# Editing a nanobody against archaeal translation initiation factor 1A

Our starting design is a 116-residue nanobody modelled against archaeal translation initiation factor 1A. Every structure and binding outcome here is computed, not measured.

Target sequence: MKIRIPKEGEILGEVIGMMGGSRVQVKCSDGKERLCRIPGNIRRFIWVREGDVVVVEPWEIDGDRKGDVKWRYTKVQADWLRRKGYYKD

Starting nanobody: QLQLVESGGGLVQAGGSMRLSCAASGSLDGYADGWHRQAPGKQRELVAAINYDETRYDDSVKGRFTISRDNTKNTVYLQMNSLKVEDTAVYYCARIDVLDPDYEYWGQGTQVTVSS

Here is the predicted structure of the unmutated complex.
Amino acid sequence: MKIRIPKEGEILGEVIGMMGGSRVQVKCSDGKERLCRIPGNIRRFIWVREGDVVVVEPWEIDGDRKGDVKWRYTKVQADWLRRKGYYKD
Amino acid sequence: QLQLVESGGGLVQAGGSMRLSCAASGSLDGYADGWHRQAPGKQRELVAAINYDETRYDDSVKGRFTISRDNTKNTVYLQMNSLKVEDTAVYYCARIDVLDPDYEYWGQGTQVTVSS
Repeated sequence: MKIRIPKEGEILGEVIGMMGGSRVQVKCSDGKERLCRIPGNIRRFIWVREGDVVVVEPWEIDGDRKGDVKWRYTKVQADWLRRKGYYKD
Repeated sequence: QLQLVESGGGLVQAGGSMRLSCAASGSLDGYADGWHRQAPGKQRELVAAINYDETRYDDSVKGRFTISRDNTKNTVYLQMNSLKVEDTAVYYCARIDVLDPDYEYWGQGTQVTVSS
């Protein structure tokens, strides 16, 4: 099972709300909540739903409050990340 | 170079069933796969997705369509049951690299026509 590890500048979080217009509210592991856009390449292949663990890239401007979803984990993958210490919720 | 080839499309009566196949030229490991469809005059839409062992469906096909994979045959399937005229479209299989999601791969499409 290949598991994407967050890159430098990326942060993990849990989707806490669906905001319409391909946007989701994410509670990130740094304690910040971000309104995140789901880019077309992700949206074309992966539905993101409340409760999912996702990779967020904060925006360069307003990055404490905004970001892009870069990936979505399955529940098995999210559990693995927690056990290995990559995700602290 | 990854290649995806769809097969199994054709003409079917409403209420019928059909299975689409998507043969990959390489391993299914490391990809998230999906089936998309494009009806005449509409945008291409994702209808079923599989990532590892997790499947998700568009609400319009939930309970009727099943996506699956056979890793030994490098093939992704879409089982379509209780077909409706509204399901008429060109169906495309597609995948995205889990480790580098800027790399997308698409098949050429297979026509599914549902007649009343």

Numbering runs sequentially along each chain, without an antibody scheme.

The nanobody sits on three aromatic target residues: Phe45, Trp47 and Trp71. Its CDR3 loop covers Phe45 and Trp71, its CDR2 loop covers Trp47, and its framework adds Leu46 and Trp106. Around this patch, the binder's Glu54, Arg56 and Glu104 form salt bridges with the target's Arg72, Asp52 and Arg44, respectively.

Each variant makes two substitutions in the baseline, meaning the best nanobody so far.

## Tyrosine at 56, aspartate at 104

Is affinity likely to be gained or lost with tyrosine in place of Arg56 and aspartate in place of Glu104? Lost, the prediction says.

Arg56, in CDR2, pairs with the target's Asp52 and hydrogen-bonds to its Trp47 backbone. Glu104, in CDR3, pairs with target Arg44. Tyrosine removes a charge and aspartate shortens the reach, but the variant cannot be placed reliably, so its contacts are unknown. The starting design stays.

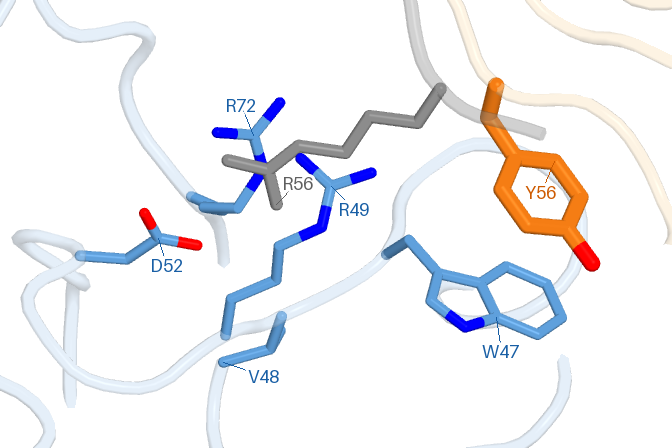
Tyrosine (new, orange) in place of Arg56 (old, gray), with target Trp47, Arg49, Asp52 and Arg72 in blue. The close-ups each come from a single predicted structure, whose polar contacts are dashed; only those that persist from model to model count as bonds in the text.

## Aspartate at 51, asparagine at 104

Is binding better or worse with aspartate in place of Asn51 and asparagine in place of Glu104? It is predicted to be far better, and this becomes the baseline.

In CDR2, Asn51 rests against target Thr74, whereas aspartate only grazes that area, though its charge may suit the target's nearby Arg72. Asn104 stays on target Phe45 but gives up the salt bridge. The binder's Ile96 and Pro101 leave target Asn41, while Pro101 gains target Ile42 and the binder's Ala32 gains target Trp71. This hydrophobic packing may outweigh the lost bonds, but neither substitution can take sole credit.

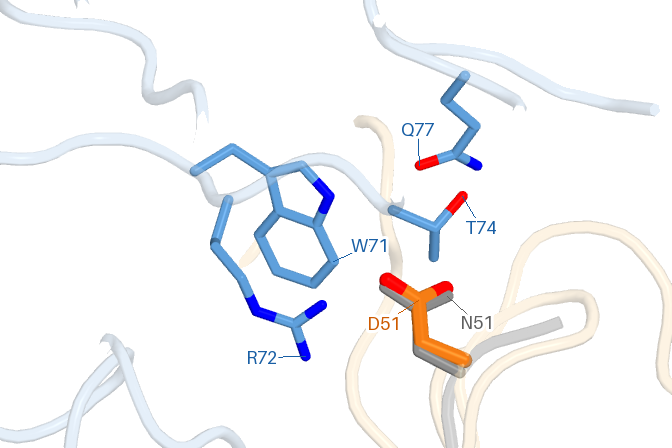
Aspartate in place of Asn51, with target Trp71, Arg72, Thr74 and Gln77.

## Phenylalanine at 99, glutamate at 104

Do phenylalanine in place of Leu99 and glutamate in place of Asn104 undermine what the baseline does well? Yes, modelled binding weakens.

In CDR3, Leu99 touches the target's Lys2 and Arg4, and the larger ring adds its Ile3. Glu104 restores the bridge to target Arg44, and the earlier contacts with target Asn41 return. Extra contacts evidently need not help, and these do not explain the loss.

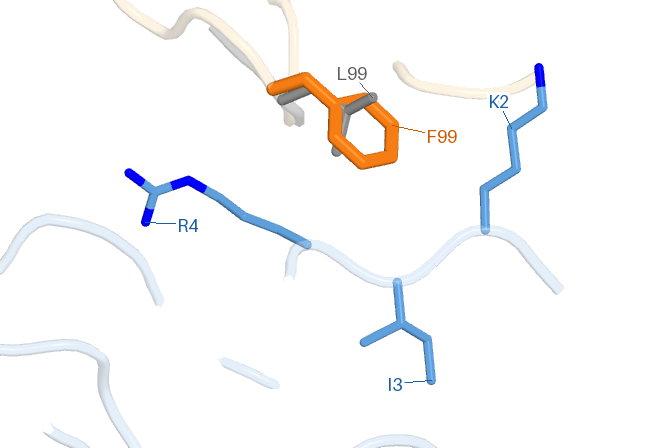
Phenylalanine in place of Leu99, beside target Lys2, Ile3 and Arg4.

## Proline at 98, tyrosine at 99

Does binding rise with proline in place of Val98 and tyrosine in place of Leu99? No, it is predicted to fall.

Proline keeps valine's contact with target Trp71 and adds a backbone hydrogen bond to target Arg4. Tyrosine leaves the target's Lys2 and bonds to its Ile3, Ile5 and Lys7. However, the binder's Pro101 loses target Trp71, suggesting that bonds to the target's N-terminal tail are a poor trade for that packing.

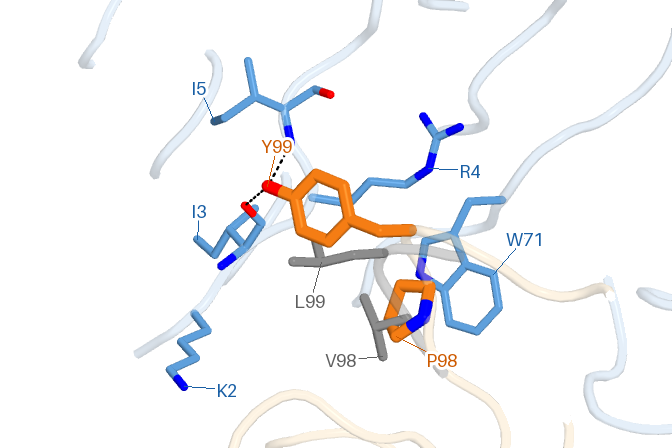
Proline in place of Val98 and tyrosine in place of Leu99, with target Lys2, Ile3, Arg4, Ile5 and Trp71.

## Lysine at 54, glutamate at 56

Do lysine in place of Glu54 and glutamate in place of Arg56 affect binding? They seem to: computed binding weakens sharply.

Both CDR2 charges are reversed. In the baseline's orientation, lysine would face target Arg72 and glutamate would face target Asp52, turning salt bridges into repulsions. That remains an inference, because no dependable complex emerges.

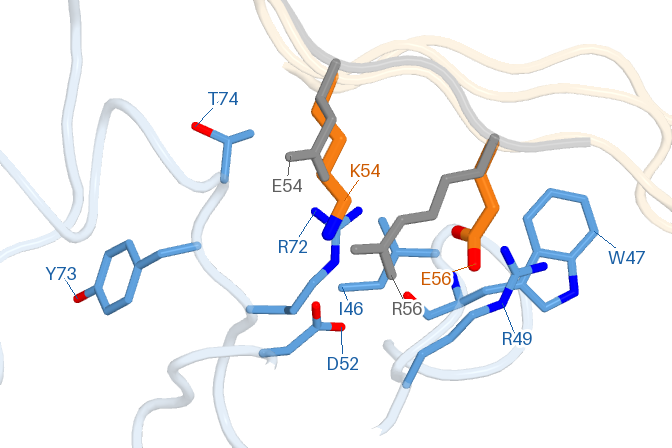
Lysine in place of Glu54 and glutamate in place of Arg56, laid onto the baseline's pose near target Trp47, Arg49, Asp52, Arg72 and Thr74.

## Tryptophan at 56, leucine at 102

Could you order tryptophan in place of Arg56 and leucine in place of Asp102 without worrying about binding? No, it is expected to drop steeply.

Tryptophan cannot reproduce arginine's salt bridge, and leucine's side chain cannot make the hydrogen bond from CDR3's Asp102 to target Asn41. Either loss could matter, but how this variant sits is uncertain.

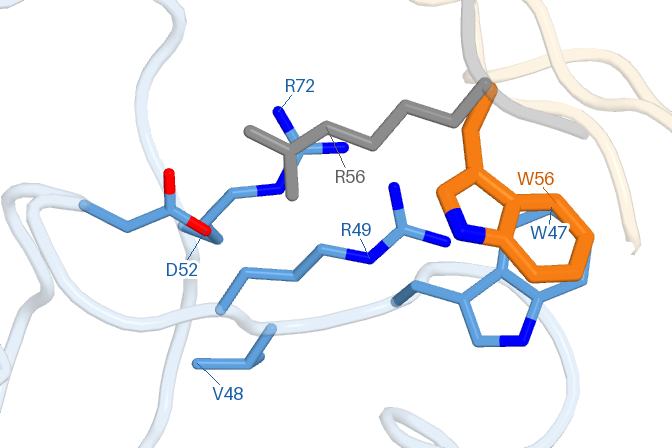
Tryptophan in place of Arg56, laid onto the baseline's pose near target Trp47, Arg49, Asp52 and Arg72.

## Alanine at 30, aspartate at 52

Should we expect more or less affinity with alanine in place of Gly30 and aspartate in place of Tyr52? Far less, by prediction.

In CDR1, alanine firms up glycine's faint contact with target Lys2. In CDR2, tyrosine lies against the target's Met1 and Val76, while aspartate keeps Met1, loses Val76 and hydrogen-bonds to target Gln77. A charge may be costly beside those nonpolar side chains.

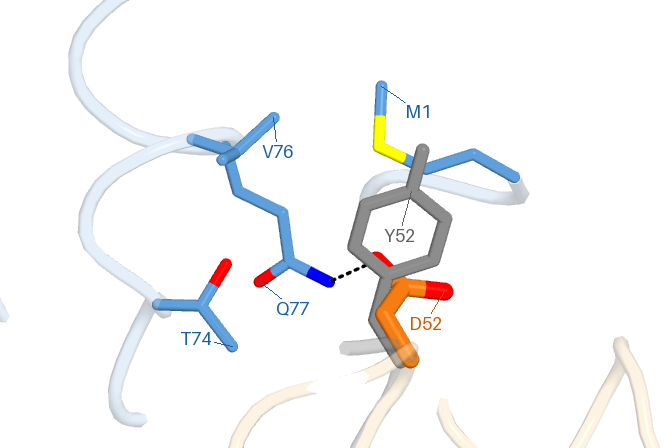
Aspartate in place of Tyr52, with target Met1, Thr74, Val76 and Gln77.

## Methionine at 32, asparagine at 54

Do methionine in place of Ala32 and asparagine in place of Glu54 leave binding better or worse? Much worse, as modelled.

Methionine, in CDR1, keeps target Trp71 and reaches target Ile46. Asparagine loses glutamate's bridge to the target's Arg72 and its bond to the backbone of target Lys75. Despite a new hydrogen bond to target Lys2, contacts with the target's Trp47, Val76 and Arg4 also disappear. Both crowding and lost charge may contribute.

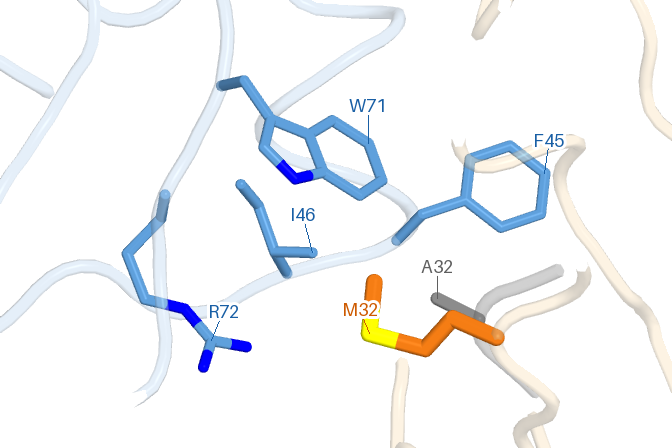
Methionine in place of Ala32, with target Phe45, Ile46, Trp71 and Arg72.

## Lysine at 29, phenylalanine at 104

Do lysine in place of Asp29 and phenylalanine in place of Asn104 undercut the baseline? Yes, predicted binding suffers badly.

Asp29, in CDR1, lies against target Lys2, where another lysine could be repelled. Phenylalanine might stack on target Phe45, which asparagine already touches, or might crowd it. Without a trustworthy structure, the cause stays open.

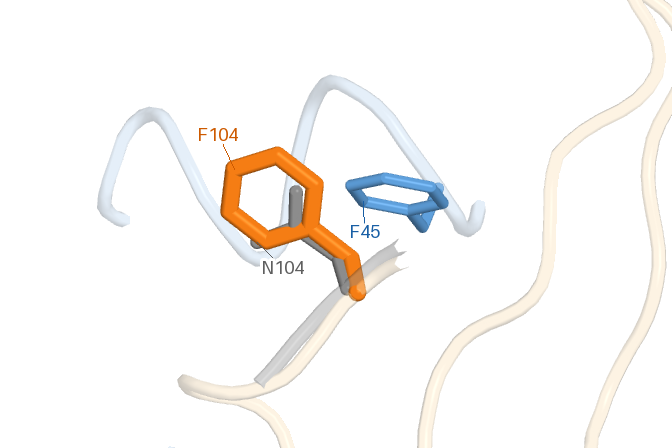
Phenylalanine in place of Asn104, beside target Phe45.

## Leucine at 51, glycine at 52

Does binding rise with leucine in place of Asp51 and glycine in place of Tyr52? Yes, it is predicted to rise, and both join Asn104 in the baseline.

Where aspartate only skims the surface, leucine settles against the target's Arg72 and Thr74, plausibly using their nonpolar portions. Glycine gives up tyrosine's contacts with target Met1 and Val76 and just brushes target Thr74. Its flexibility may help leucine fit, though the two effects cannot be separated.

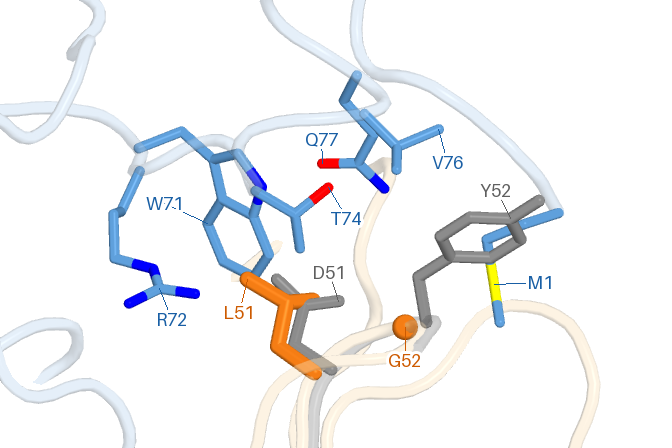
Leucine in place of Asp51 and glycine in place of Tyr52, with target Met1, Arg72, Thr74 and Val76.

## Asparagine at 51, tyrosine at 99

Do asparagine in place of Leu51 and tyrosine in place of Leu99 make a difference? Apparently so: modelled binding weakens greatly.

Asparagine keeps target Thr74 but loses target Arg72. Leu99 now touches only the target's Arg4, and tyrosine adds its Lys2 and Ile3, including a bond to the Ile3 backbone. Again, more contact with the tail accompanies a worse result.

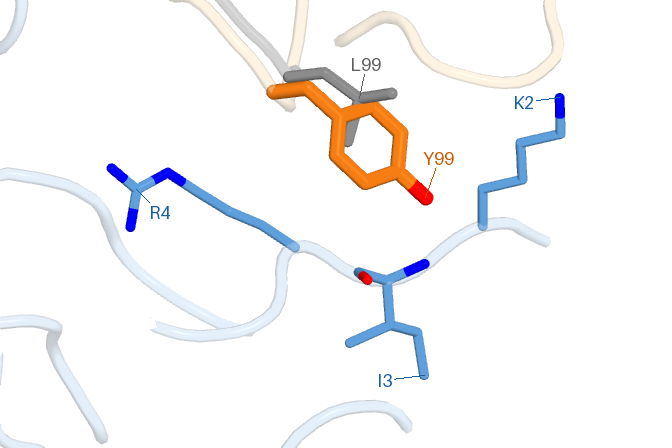
Tyrosine in place of Leu99, beside target Lys2, Ile3 and Arg4.

## Glutamine at 54, valine at 95

Is it safe to order glutamine in place of Glu54 and valine in place of Arg95? No, a large drop in binding is expected.

Glutamine has nearly glutamate's shape, but reduces the salt bridge with target Arg72 to a hydrogen bond and loses the target's Lys75 backbone. This suggests the charge matters. Position 95, in CDR3, hardly meets target Phe45 with either residue, though it could influence the loop's shape.

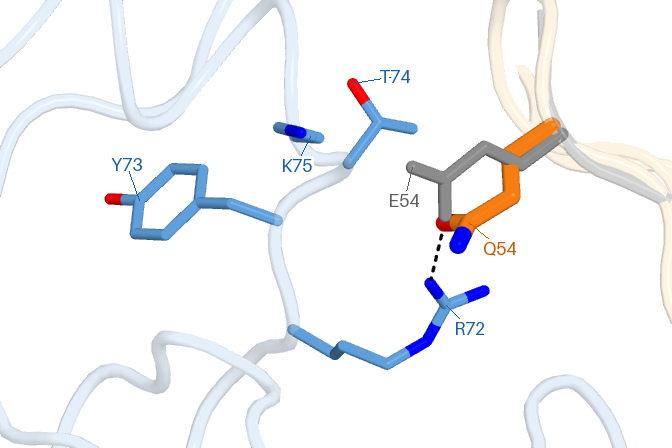
Glutamine in place of Glu54, with target Arg72, Tyr73, Thr74 and Lys75.

## Histidine at 54, isoleucine at 98

Is a variant with histidine in place of Glu54 and isoleucine in place of Val98 likely to gain or lose affinity? It is predicted to lose a great deal.

Histidine offers target Arg72 no negative charge, and isoleucine adds bulk where valine meets target Trp71. The modelled placement is too uncertain to show the new contacts.

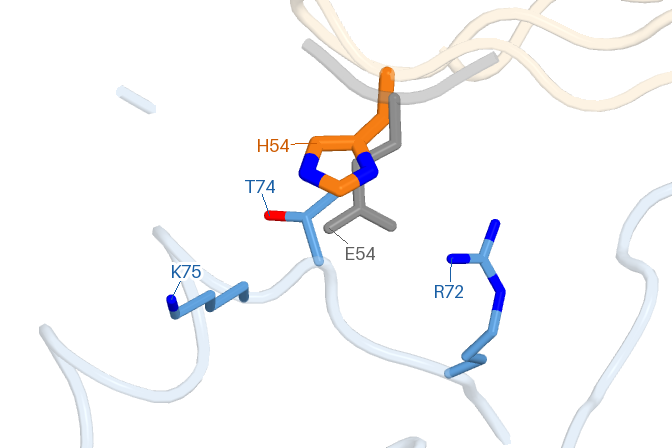
Histidine in place of Glu54, with target Arg72, Thr74 and Lys75.

## Aspartate at 52 and 104

Is binding better or worse with aspartate in place of both Gly52 and Asn104? Far worse, the computation says.

At binder position 52, glycine's glancing touch gives way to contact with target Met1 and a hydrogen bond to target Gln77. Asp104 adds a bridge to target Arg44. Meanwhile, the binder's Leu51 loses target Arg72 and its Pro101 loses target Ile42, so polar gains may be displacing more useful packing.

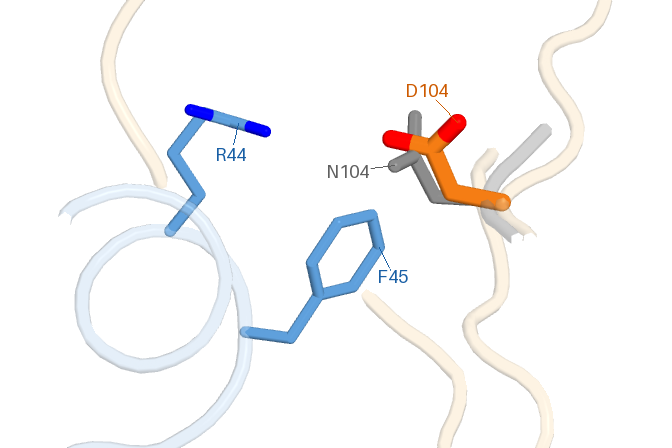
Aspartate in place of Asn104, with target Arg44 and Phe45.

## Alanine at 56, glutamate at 102

Do alanine in place of Arg56 and glutamate in place of Asp102 undermine the baseline's hold? Yes, predicted binding falls heavily.

Alanine still touches target Trp47 but loses all of arginine's other interactions. Glutamate keeps aspartate's charge yet loses its bond to target Asn41, perhaps because it is too long. The binder's Leu51 and Pro101 also slip off target Arg72 and Ile42.

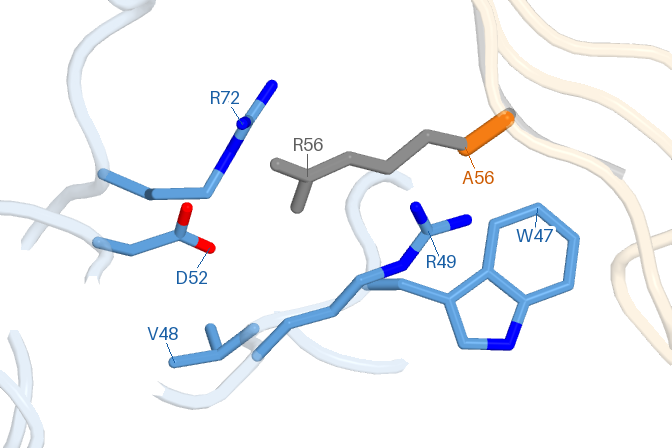
Alanine in place of Arg56, with target Trp47, Arg49, Asp52 and Arg72.

## Asparagine at 97, glutamate at 104

Does binding climb with asparagine in place of Asp97 and glutamate in place of Asn104? No, it is computed to fall a long way.

Position 97, in CDR3, only grazes target Trp71 either way. Glu104 bridges to target Arg44, while the binder's Pro101 loses target Ile42. Every variant that introduces an acid at 104 fares worse, which suggests a mismatch, although a second substitution always comes with it.

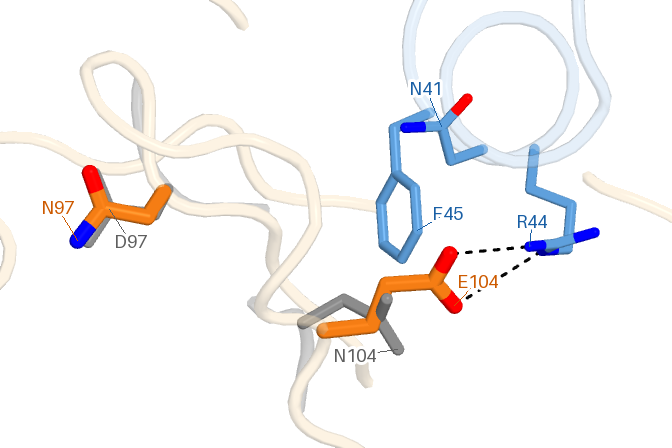
Asparagine in place of Asp97 and glutamate in place of Asn104, with target Asn41, Arg44 and Phe45.

## The resulting design and what this target wants

The best design has leucine in place of Asn51, glycine in place of Tyr52 and asparagine in place of Glu104. It is predicted to bind far better than the start, with a confidently modelled interface.

Final nanobody: QLQLVESGGGLVQAGGSMRLSCAASGSLDGYADGWHRQAPGKQRELVAAILGDETRYDDSVKGRFTISRDNTKNTVYLQMNSLKVEDTAVYYCARIDVLDPDYNYWGQGTQVTVSS

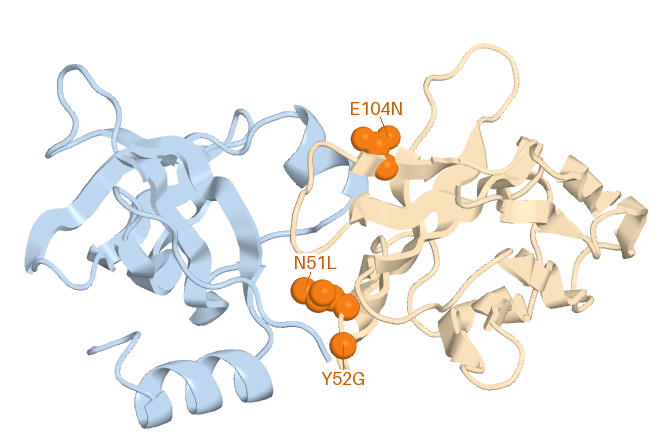
The final complex, with the target pale blue, the binder pale orange and the side chains that differ from the start as orange spheres.

The predictions favor hydrophobic cover for the target's Phe45, Trp47 and Trp71, supplied by the binder's Ala32, Leu46, Ala49, Ala94, Ile96, Val98, Pro101 and Trp106. In CDR2, they favor Glu54 opposite target Arg72, and a long, positive Arg56 reaching target Asp52 despite the arginines nearby. Every variant replacing either does worse. Beside them, a nonpolar Leu51 paired with Gly52 fares best. In CDR3, they favor a short Asp102 at target Asn41 and a small, neutral Asn104 on target Phe45.

They disfavor acids at binder positions 52 and 104, and aromatic rings at 99, even when these add contacts. Because the substitutions come in pairs, each preference is an inference, firmest where several variants agree. Overall, the predictions favor protecting the two CDR2 salt bridges and the central packing over adding bonds at the edges.